Designing a minibinder against S-adenosylmethionine decarboxylase proenzyme

The starting design is a 63-residue minibinder whose two helices lie across a beta sheet of its target, S-adenosylmethionine decarboxylase proenzyme from Planctomycetota.

Starting design: GKKKKKQLKEALKALDFQIKILKKIIKKYAKKKGKKNKKLLKKLKKVLKHMKEARSIIWELLN

Target: MALLGKHIILEMKGCCRDIINNVSSVKNILEKATEISNATLVDVICHHFSPYGITGVAILAESHISIHTWPEHEYAAVDIFLCGSTMNPHNAASYISQAFHAKETFTMELRRGDFLLHEAENSLPSIYP

Predicted complex (target, then binder):
Amino acid sequence: MALLGKHIILEMKGCCRDIINNVSSVKNILEKATEISNATLVDVICHHFSPYGITGVAILAESHISIHTWPEHEYAAVDIFLCGSTMNPHNAASYISQAFHAKETFTMELRRGDFLLHEAENSLPSIYP
Amino acid sequence: GKKKKKQLKEALKALDFQIKILKKIIKKYAKKKGKKNKKLLKKLKKVLKHMKEARSIIWELLN
């Protein structure tokens, strides 16, 4: 039975500084992550904070992928919410990590059952051994 | 464990930062005119709703 949505929090350390501070790269990676996740892209909004940092929001049909990058720390944080049963947010997270050349990642899946969040599991998913 | 709790606190801080920026983006788009911008604003508010829900789950796990 499909859940109303899957929410992935992805943190990446040791990212390629030049890639995570490049607006075109971040935009293209979000677009490709959308394809890999089997979601439909509506629009991408990116803003570059001079001299460092990009906020990107991929707006999807009933879903999203959002990122903020801290090139000065070689760090990026991603918020992935996909609500389709055929969508795969873990594939999107894996792709983004590879595209940014992250040396270390932290991933956590947050369970969102139906609209009544008190029915959701409150345990943390295992993130890495 | 304690390492997972530290990682959750960092995830919460990063999510709060993204929420703060998204609220500013929403305010910017709320001032724009046109049907395209109104559709984007509606979707941006849904993104914010989902981010706040994720924040609530992480907060409960920490407290």

On the binder's first helix, Phe17 rests against target His68 and Trp70, Gln18 forms hydrogen bonds with the sheet, and Ile21 meets target Phe49, Thr55 and His68. The second helix runs from target Val42 and Ile59, past His64, to Met108 and Leu110. Its Lys46 and Glu53 form salt bridges with target Glu62 and Arg112, respectively.

All structures and outcomes here come from computation, with no laboratory measurement behind them. Each step makes substitutions in the binder, working from the best design so far and being judged against it.

Step 1. Q: What happens on changing glutamine 7 to valine and lysine 46 to histidine? A: The result is a predicted loss. Val7 keeps the contact with target Phe106, but His46 gives up the salt bridge to target Glu62 and finds no steady partner. The missing charge pair is a plausible cause, though the substitutions are not tested separately. The starting design stays.

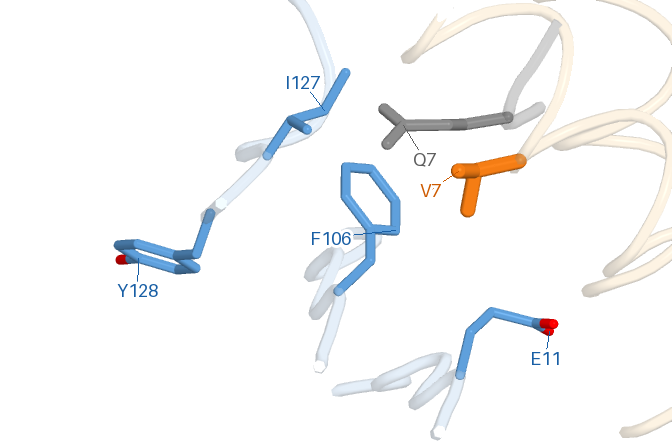
Glutamine 7 to valine, with the old side chain gray, the new one orange, and target residues, including Glu11 and Phe106, blue. Here and below, any dashes link polar atoms that lie close in one sampled model; the discussion ignores those that don't recur across predictions.

Step 2. Q: How does the design respond to phenylalanine 17 to threonine and alanine 54 to valine? A: It suffers a large predicted loss and can no longer be placed reliably on the target. Threonine probably cannot replace a ring against target His68 and Trp70, and valine may crowd the spot where Ala54 meets target His7.

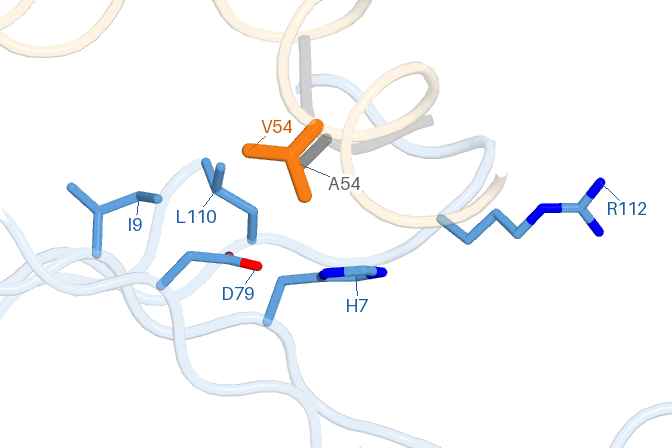
Alanine 54 to valine, near target His7, Ile9 and Asp79.

Step 3. Q: What about glutamate 10 to isoleucine, histidine 50 to glutamate and methionine 51 to glutamate? A: Together they are expected to reduce affinity. Ile10 trades a salt bridge with target Lys13 for contact with target Glu11, Trp70 and Tyr75. Both new glutamates hydrogen-bond to target His64, but Glu51 lies near target Asp79, the bond from position 50 to target Arg112 disappears, and the binder shifts. Adjacent acids may concentrate too much negative charge here.

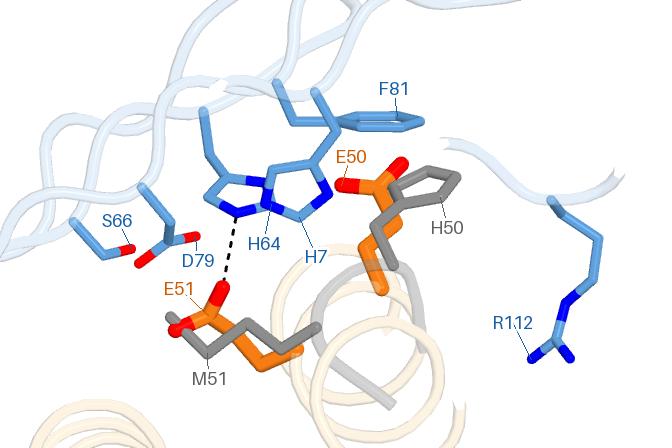
Histidine 50 and methionine 51 to glutamate, with target His64, Asp79, Phe81 and Arg112.

Step 4. Q: What follows from isoleucine 58 to valine and leucine 61 to lysine? A: A large predicted loss follows, with no dependable bound model. Ile58 ordinarily lies against target Met108 and Leu110, while Leu61 has no steady partner. These contacts do not explain so large an effect.

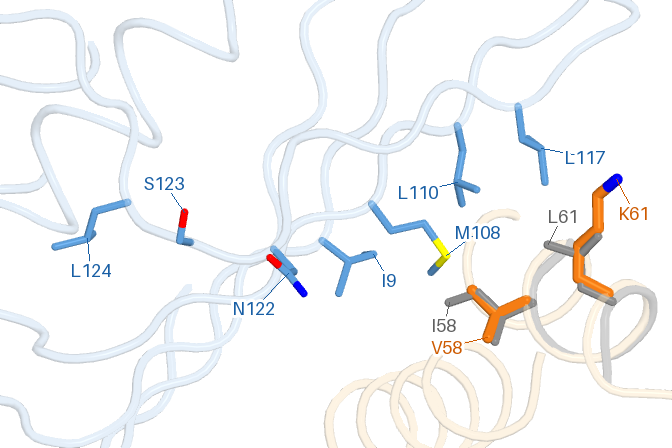
Isoleucine 58 to valine and leucine 61 to lysine, with target Met108, Leu110 and Leu117.

Step 5. Q: How do leucine 8 to tyrosine and histidine 50 to threonine fare? A: They are expected to reduce affinity sharply, and the binder's position becomes uncertain. Tyrosine may be too bulky where Leu8 meets target Met108, or threonine too short to reach target Phe81 as His50 does.

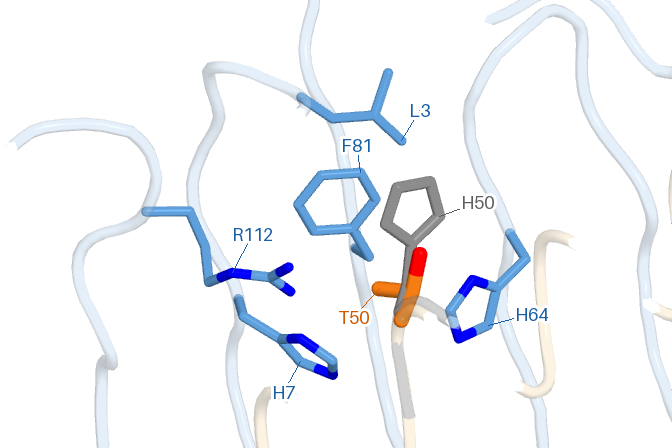
Histidine 50 to threonine, beside target His64, Phe81 and Arg112.

Step 6. Q: What comes of isoleucine 21 to histidine and alanine 54 to tyrosine? A: The predicted loss is large, and no trustworthy complex emerges. Histidine brings polarity to a hydrophobic contact with target Phe49, while tyrosine puts a large ring where only a methyl group faces target His7. Either could disrupt the fit.

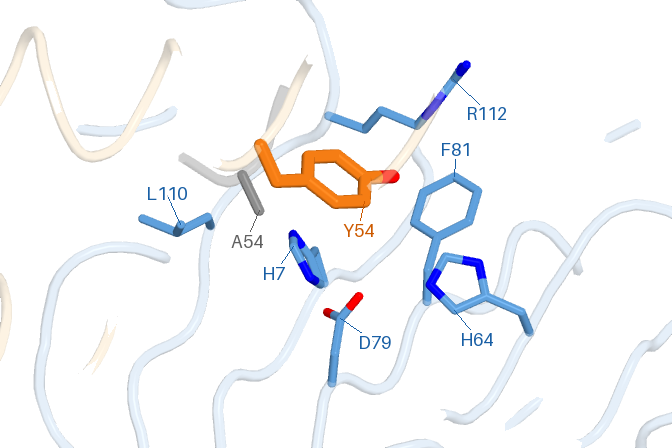
Alanine 54 to tyrosine, among target His7, Asp79 and Phe81.

Step 7. Q: And glutamine 7 to leucine with lysine 36 to threonine? A: This pair gives a large predicted loss and leaves the binding arrangement unresolved. In the starting design, Gln7 contacts target Phe106 and Lys36 only grazes target Asp43, so the contacts offer no clear reason.

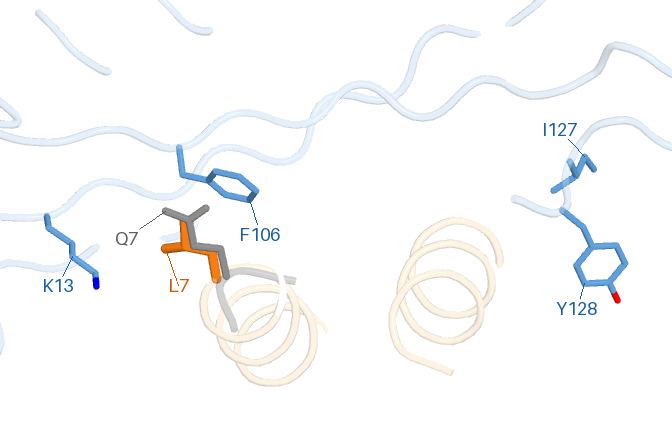
Glutamine 7 to leucine, near target Lys13 and Phe106.

Step 8. Q: What is the effect of alanine 11 to histidine, phenylalanine 17 to asparagine and lysine 46 to threonine? A: Affinity is expected to fall steeply, with no reliable placement. The ring facing target Trp70 and the charge facing target Glu62 both go. Histidine may also crowd position 11, which sits close enough for a backbone hydrogen bond with target Glu11.

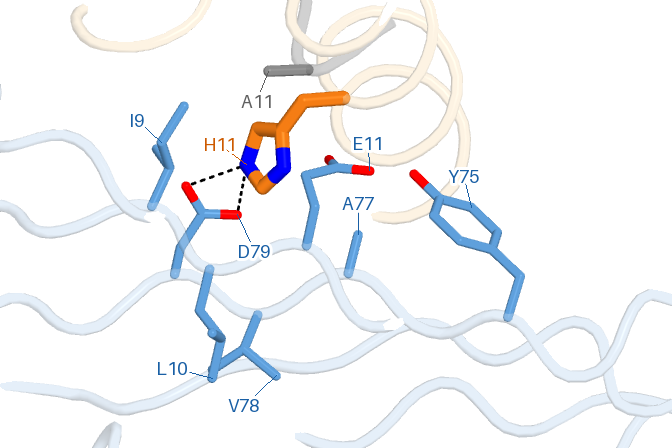
Alanine 11 to histidine, with target Ile9, Glu11 and Tyr75.

Step 9. Q: Where do alanine 11 to arginine and alanine 54 to tyrosine lead? A: They lead to a large predicted loss, without a credible bound structure. The alanines lie against target Glu11 and His7, respectively, so long replacements could hold the helices away from the sheet. The starting design remains the best design so far.

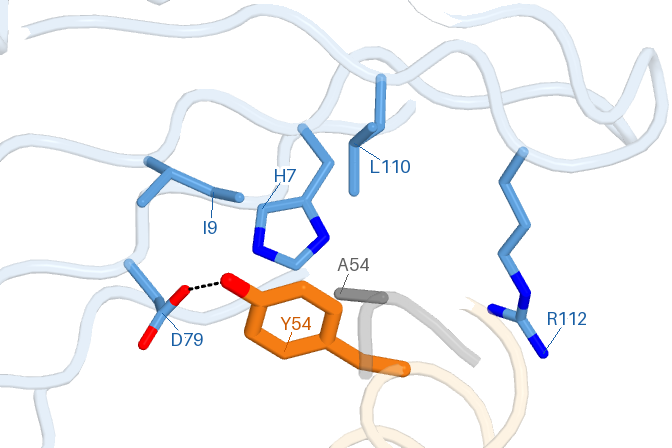
Alanine 54 to tyrosine, near target His7, Ile9 and Leu110.

Step 10. Q: What happens with lysine 43 to leucine and glutamate 60 to serine? A: The result is a predicted gain, and both substitutions are carried forward. Leu43 touches target Val42 and Ile59 just as lysine does, but an uncharged side chain probably suits these hydrophobic partners better. Position 60 has no steady contact before or after, although neighbouring binder Leu61 now reaches target Leu117, so serine may contribute indirectly.

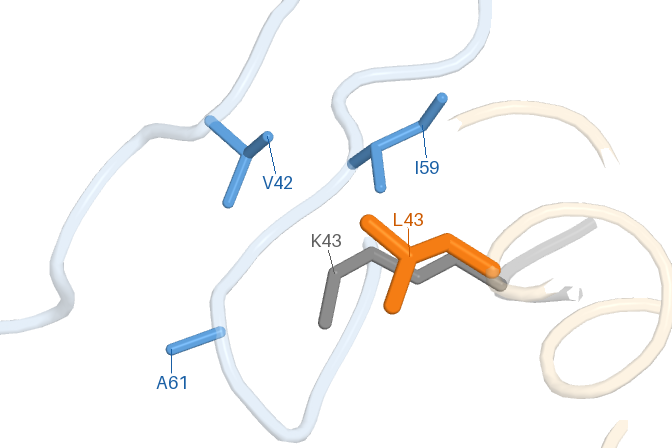
Lysine 43 to leucine, beside target Val42, Ile59 and Ala61.

Step 11. Q: How do leucine 15 to phenylalanine and isoleucine 58 to valine compare? A: They bring a large predicted loss and are dropped. Phe15 presses against target Ile9 and Asp79, where leucine only brushes the aspartate. Val58 draws back from target Met108 and Leu110, and binder Leu61 loses target Leu117. Covering a charged group with a ring may be costly, as may the looser helix end.

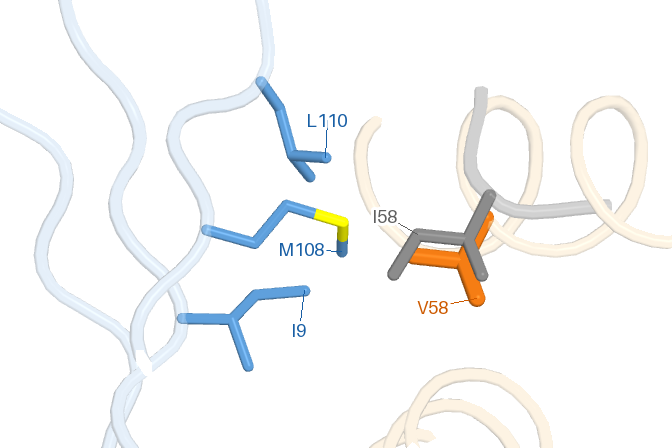
Isoleucine 58 to valine, with target Ile9, Met108 and Leu110.

Step 12. Q: What about glutamine 7 to leucine, phenylalanine 17 to tyrosine and histidine 50 to glutamate? A: These are expected to reduce affinity greatly, and none is kept. The original residues meet target Phe106, the His68 and Trp70 pair, and Phe81, respectively. With no dependable model of the new complex, the cause stays open.

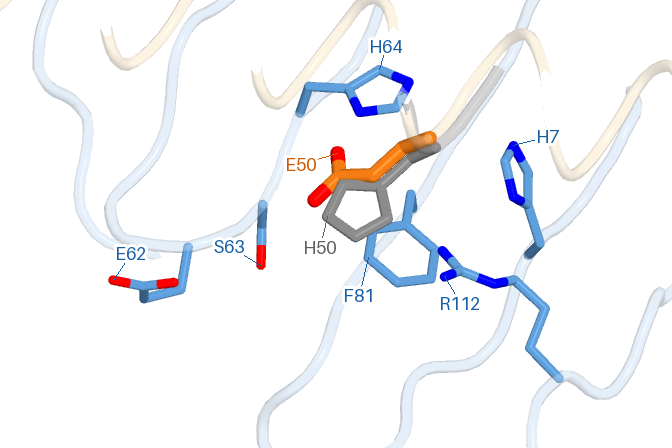
Histidine 50 to glutamate, near target Glu62, His64 and Phe81.

Step 13. Q: What comes of isoleucine 21 to phenylalanine and methionine 51 to glutamate? A: The pair is expected to enhance affinity and joins the best design so far. Where isoleucine meets target Phe49 and Thr55, Phe21 spreads over target Ile45 to His47 and Thr55 to Val57. Target Gly56, lacking a side chain, probably leaves room for the ring. Glu51 gains a hydrogen bond to target His64, despite the nearby charge of target Asp79. The binder also shifts, and neither substitution can take sole credit.

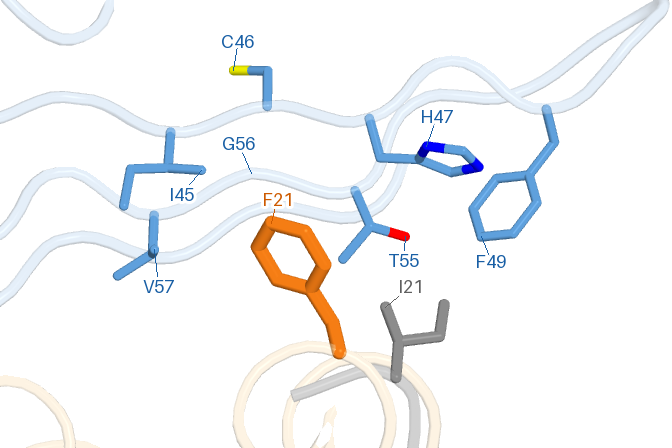
Isoleucine 21 to phenylalanine, with target Ile45, His47, Thr55, Gly56 and Val57.

Step 14. Q: How does the design respond to glutamate 10 to isoleucine, leucine 40 to isoleucine and valine 47 to isoleucine? A: It shows a predicted gain, and all three are kept. Ile10 retains target Tyr75 and adds Glu11 and Trp70. Ile47 retains target His64 and adds Val57 and Ile59, while position 40 loosens its hold on target Ile59. Fuller hydrophobic packing at positions 10 and 47 is the likely benefit. Binder Gln18 also regains a hydrogen bond to target Ser66.

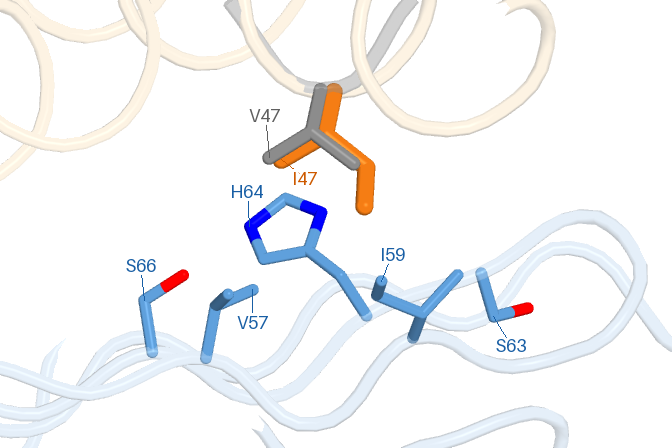
Valine 47 to isoleucine, beside target Val57, Ile59 and His64.

Step 15. Q: What follows from glutamate 51 to alanine and isoleucine 57 to tryptophan? A: A predicted loss follows, so both are set aside. Ala51 cannot make glutamate's hydrogen bonds to target His64 and Ser66. Trp57 reaches target Gly113 and Phe115, whereas isoleucine only skims target Leu110 and Arg112. The new packing may not make up for the lost polar bonds.

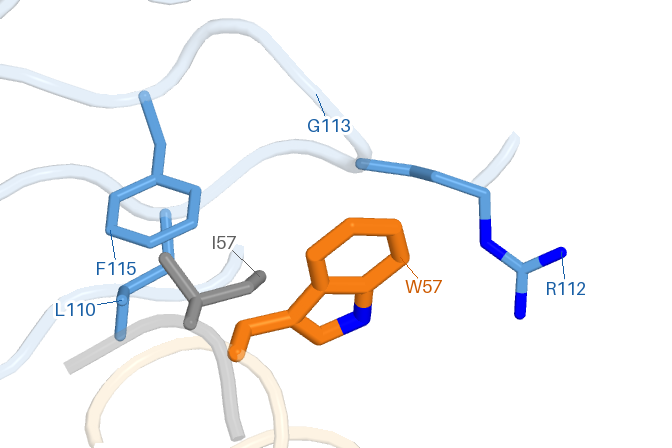
Isoleucine 57 to tryptophan, with target Leu110, Arg112, Gly113 and Phe115.

Step 16. Q: What is the effect of isoleucine 25 to asparagine, histidine 50 to glutamate and isoleucine 58 to valine? A: Predicted affinity is about unchanged, and the best design so far stands. Asn25 eases away from target Ile45, and Val58 from target Ile9 and Leu110. Glu50 stays against target Phe81 and adds hydrogen bonds to target Ser63 and His64, perhaps offsetting the thinner packing. Both Glu50 and Val58 appear in earlier losses, so their effect seems to depend on the accompanying residues.

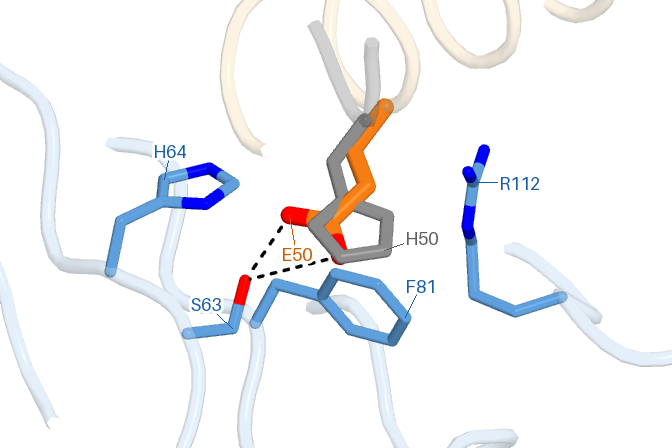
Histidine 50 to glutamate, among target Ser63, His64, Phe81 and Arg112.

Step 17. Q: How do phenylalanine 17 to tyrosine and isoleucine 57 to glutamine fare? A: The prediction is roughly a tie, and neither is adopted. Tyr17 meets the same target residues as phenylalanine, Phe49, His68 and Trp70, suggesting that either ring can serve. Gln57 adds a hydrogen bond to the backbone of target Arg111, with no evident net benefit.

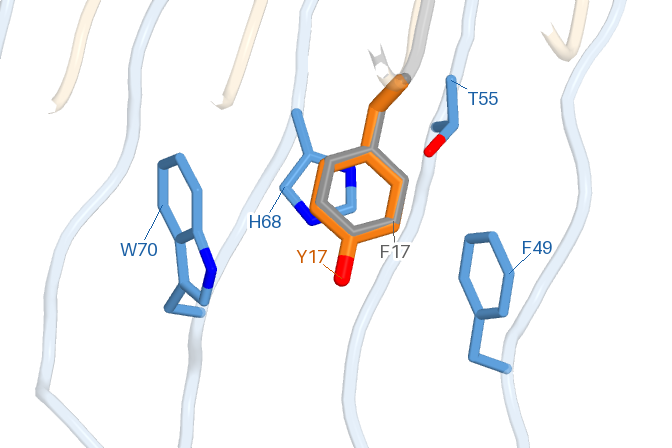
Phenylalanine 17 to tyrosine, beside target Phe49, His68 and Trp70.

Step 18. Q: What happens with alanine 14 to methionine, isoleucine 40 to lysine and glutamate 51 to tyrosine? A: There is a large predicted loss, and the binder cannot be positioned reliably. Methionine may not fit where Ala14 lightly meets target His68, Trp70 and Ala77. Lysine brings a charge near target Val42 and Ile59, and tyrosine replaces the acid bonded to target His64 and Ser66. Their shares cannot be separated.

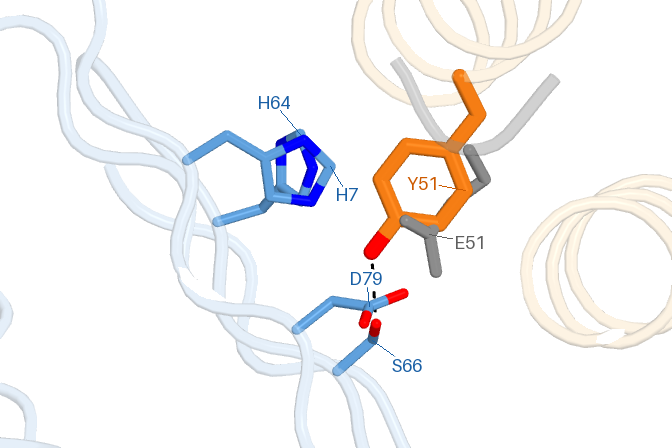
Glutamate 51 to tyrosine, with target His64, Ser66 and Asp79.

The overall best is the design from step 14, a large predicted gain over the start, with a confidently modelled interface. Its new residues are Ile10, Phe21, Ile40, Leu43, Ile47, Glu51 and Ser60.

Final design: GKKKKKQLKIALKALDFQIKFLKKIIKKYAKKKGKKNKKILKLLKKILKHEKEARSIIWSLLN

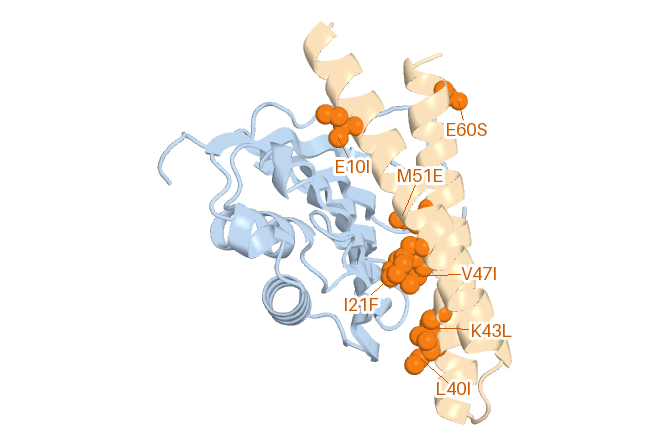
The whole final complex, with the target pale blue, the binder pale orange, and side chains that differ from the start as orange spheres.

The predictions favor broad hydrophobic coverage of this target's sheet, with polar groups where it offers partners. On the first helix, that means isoleucine at 10 beside target Trp70 and Tyr75, an aromatic ring at 17 against target His68 and Trp70, and phenylalanine at 21 over target Gly56, with binder Gln18 supplying hydrogen bonds.

On the second helix, they favor aliphatic side chains at 43 and 47 around target Ile59, and glutamate at 51 bonded to target His64 and Ser66. Binder His50 and Glu53 hold target Arg112, and binder Ile58 covers target Ile9 and Leu110.

They disfavor designs that enlarge the binder's alanines at 11, 14 or 54, put a small polar residue at 17, or remove the lysine at 46. Because every step combines substitutions, each of these preferences is an inference.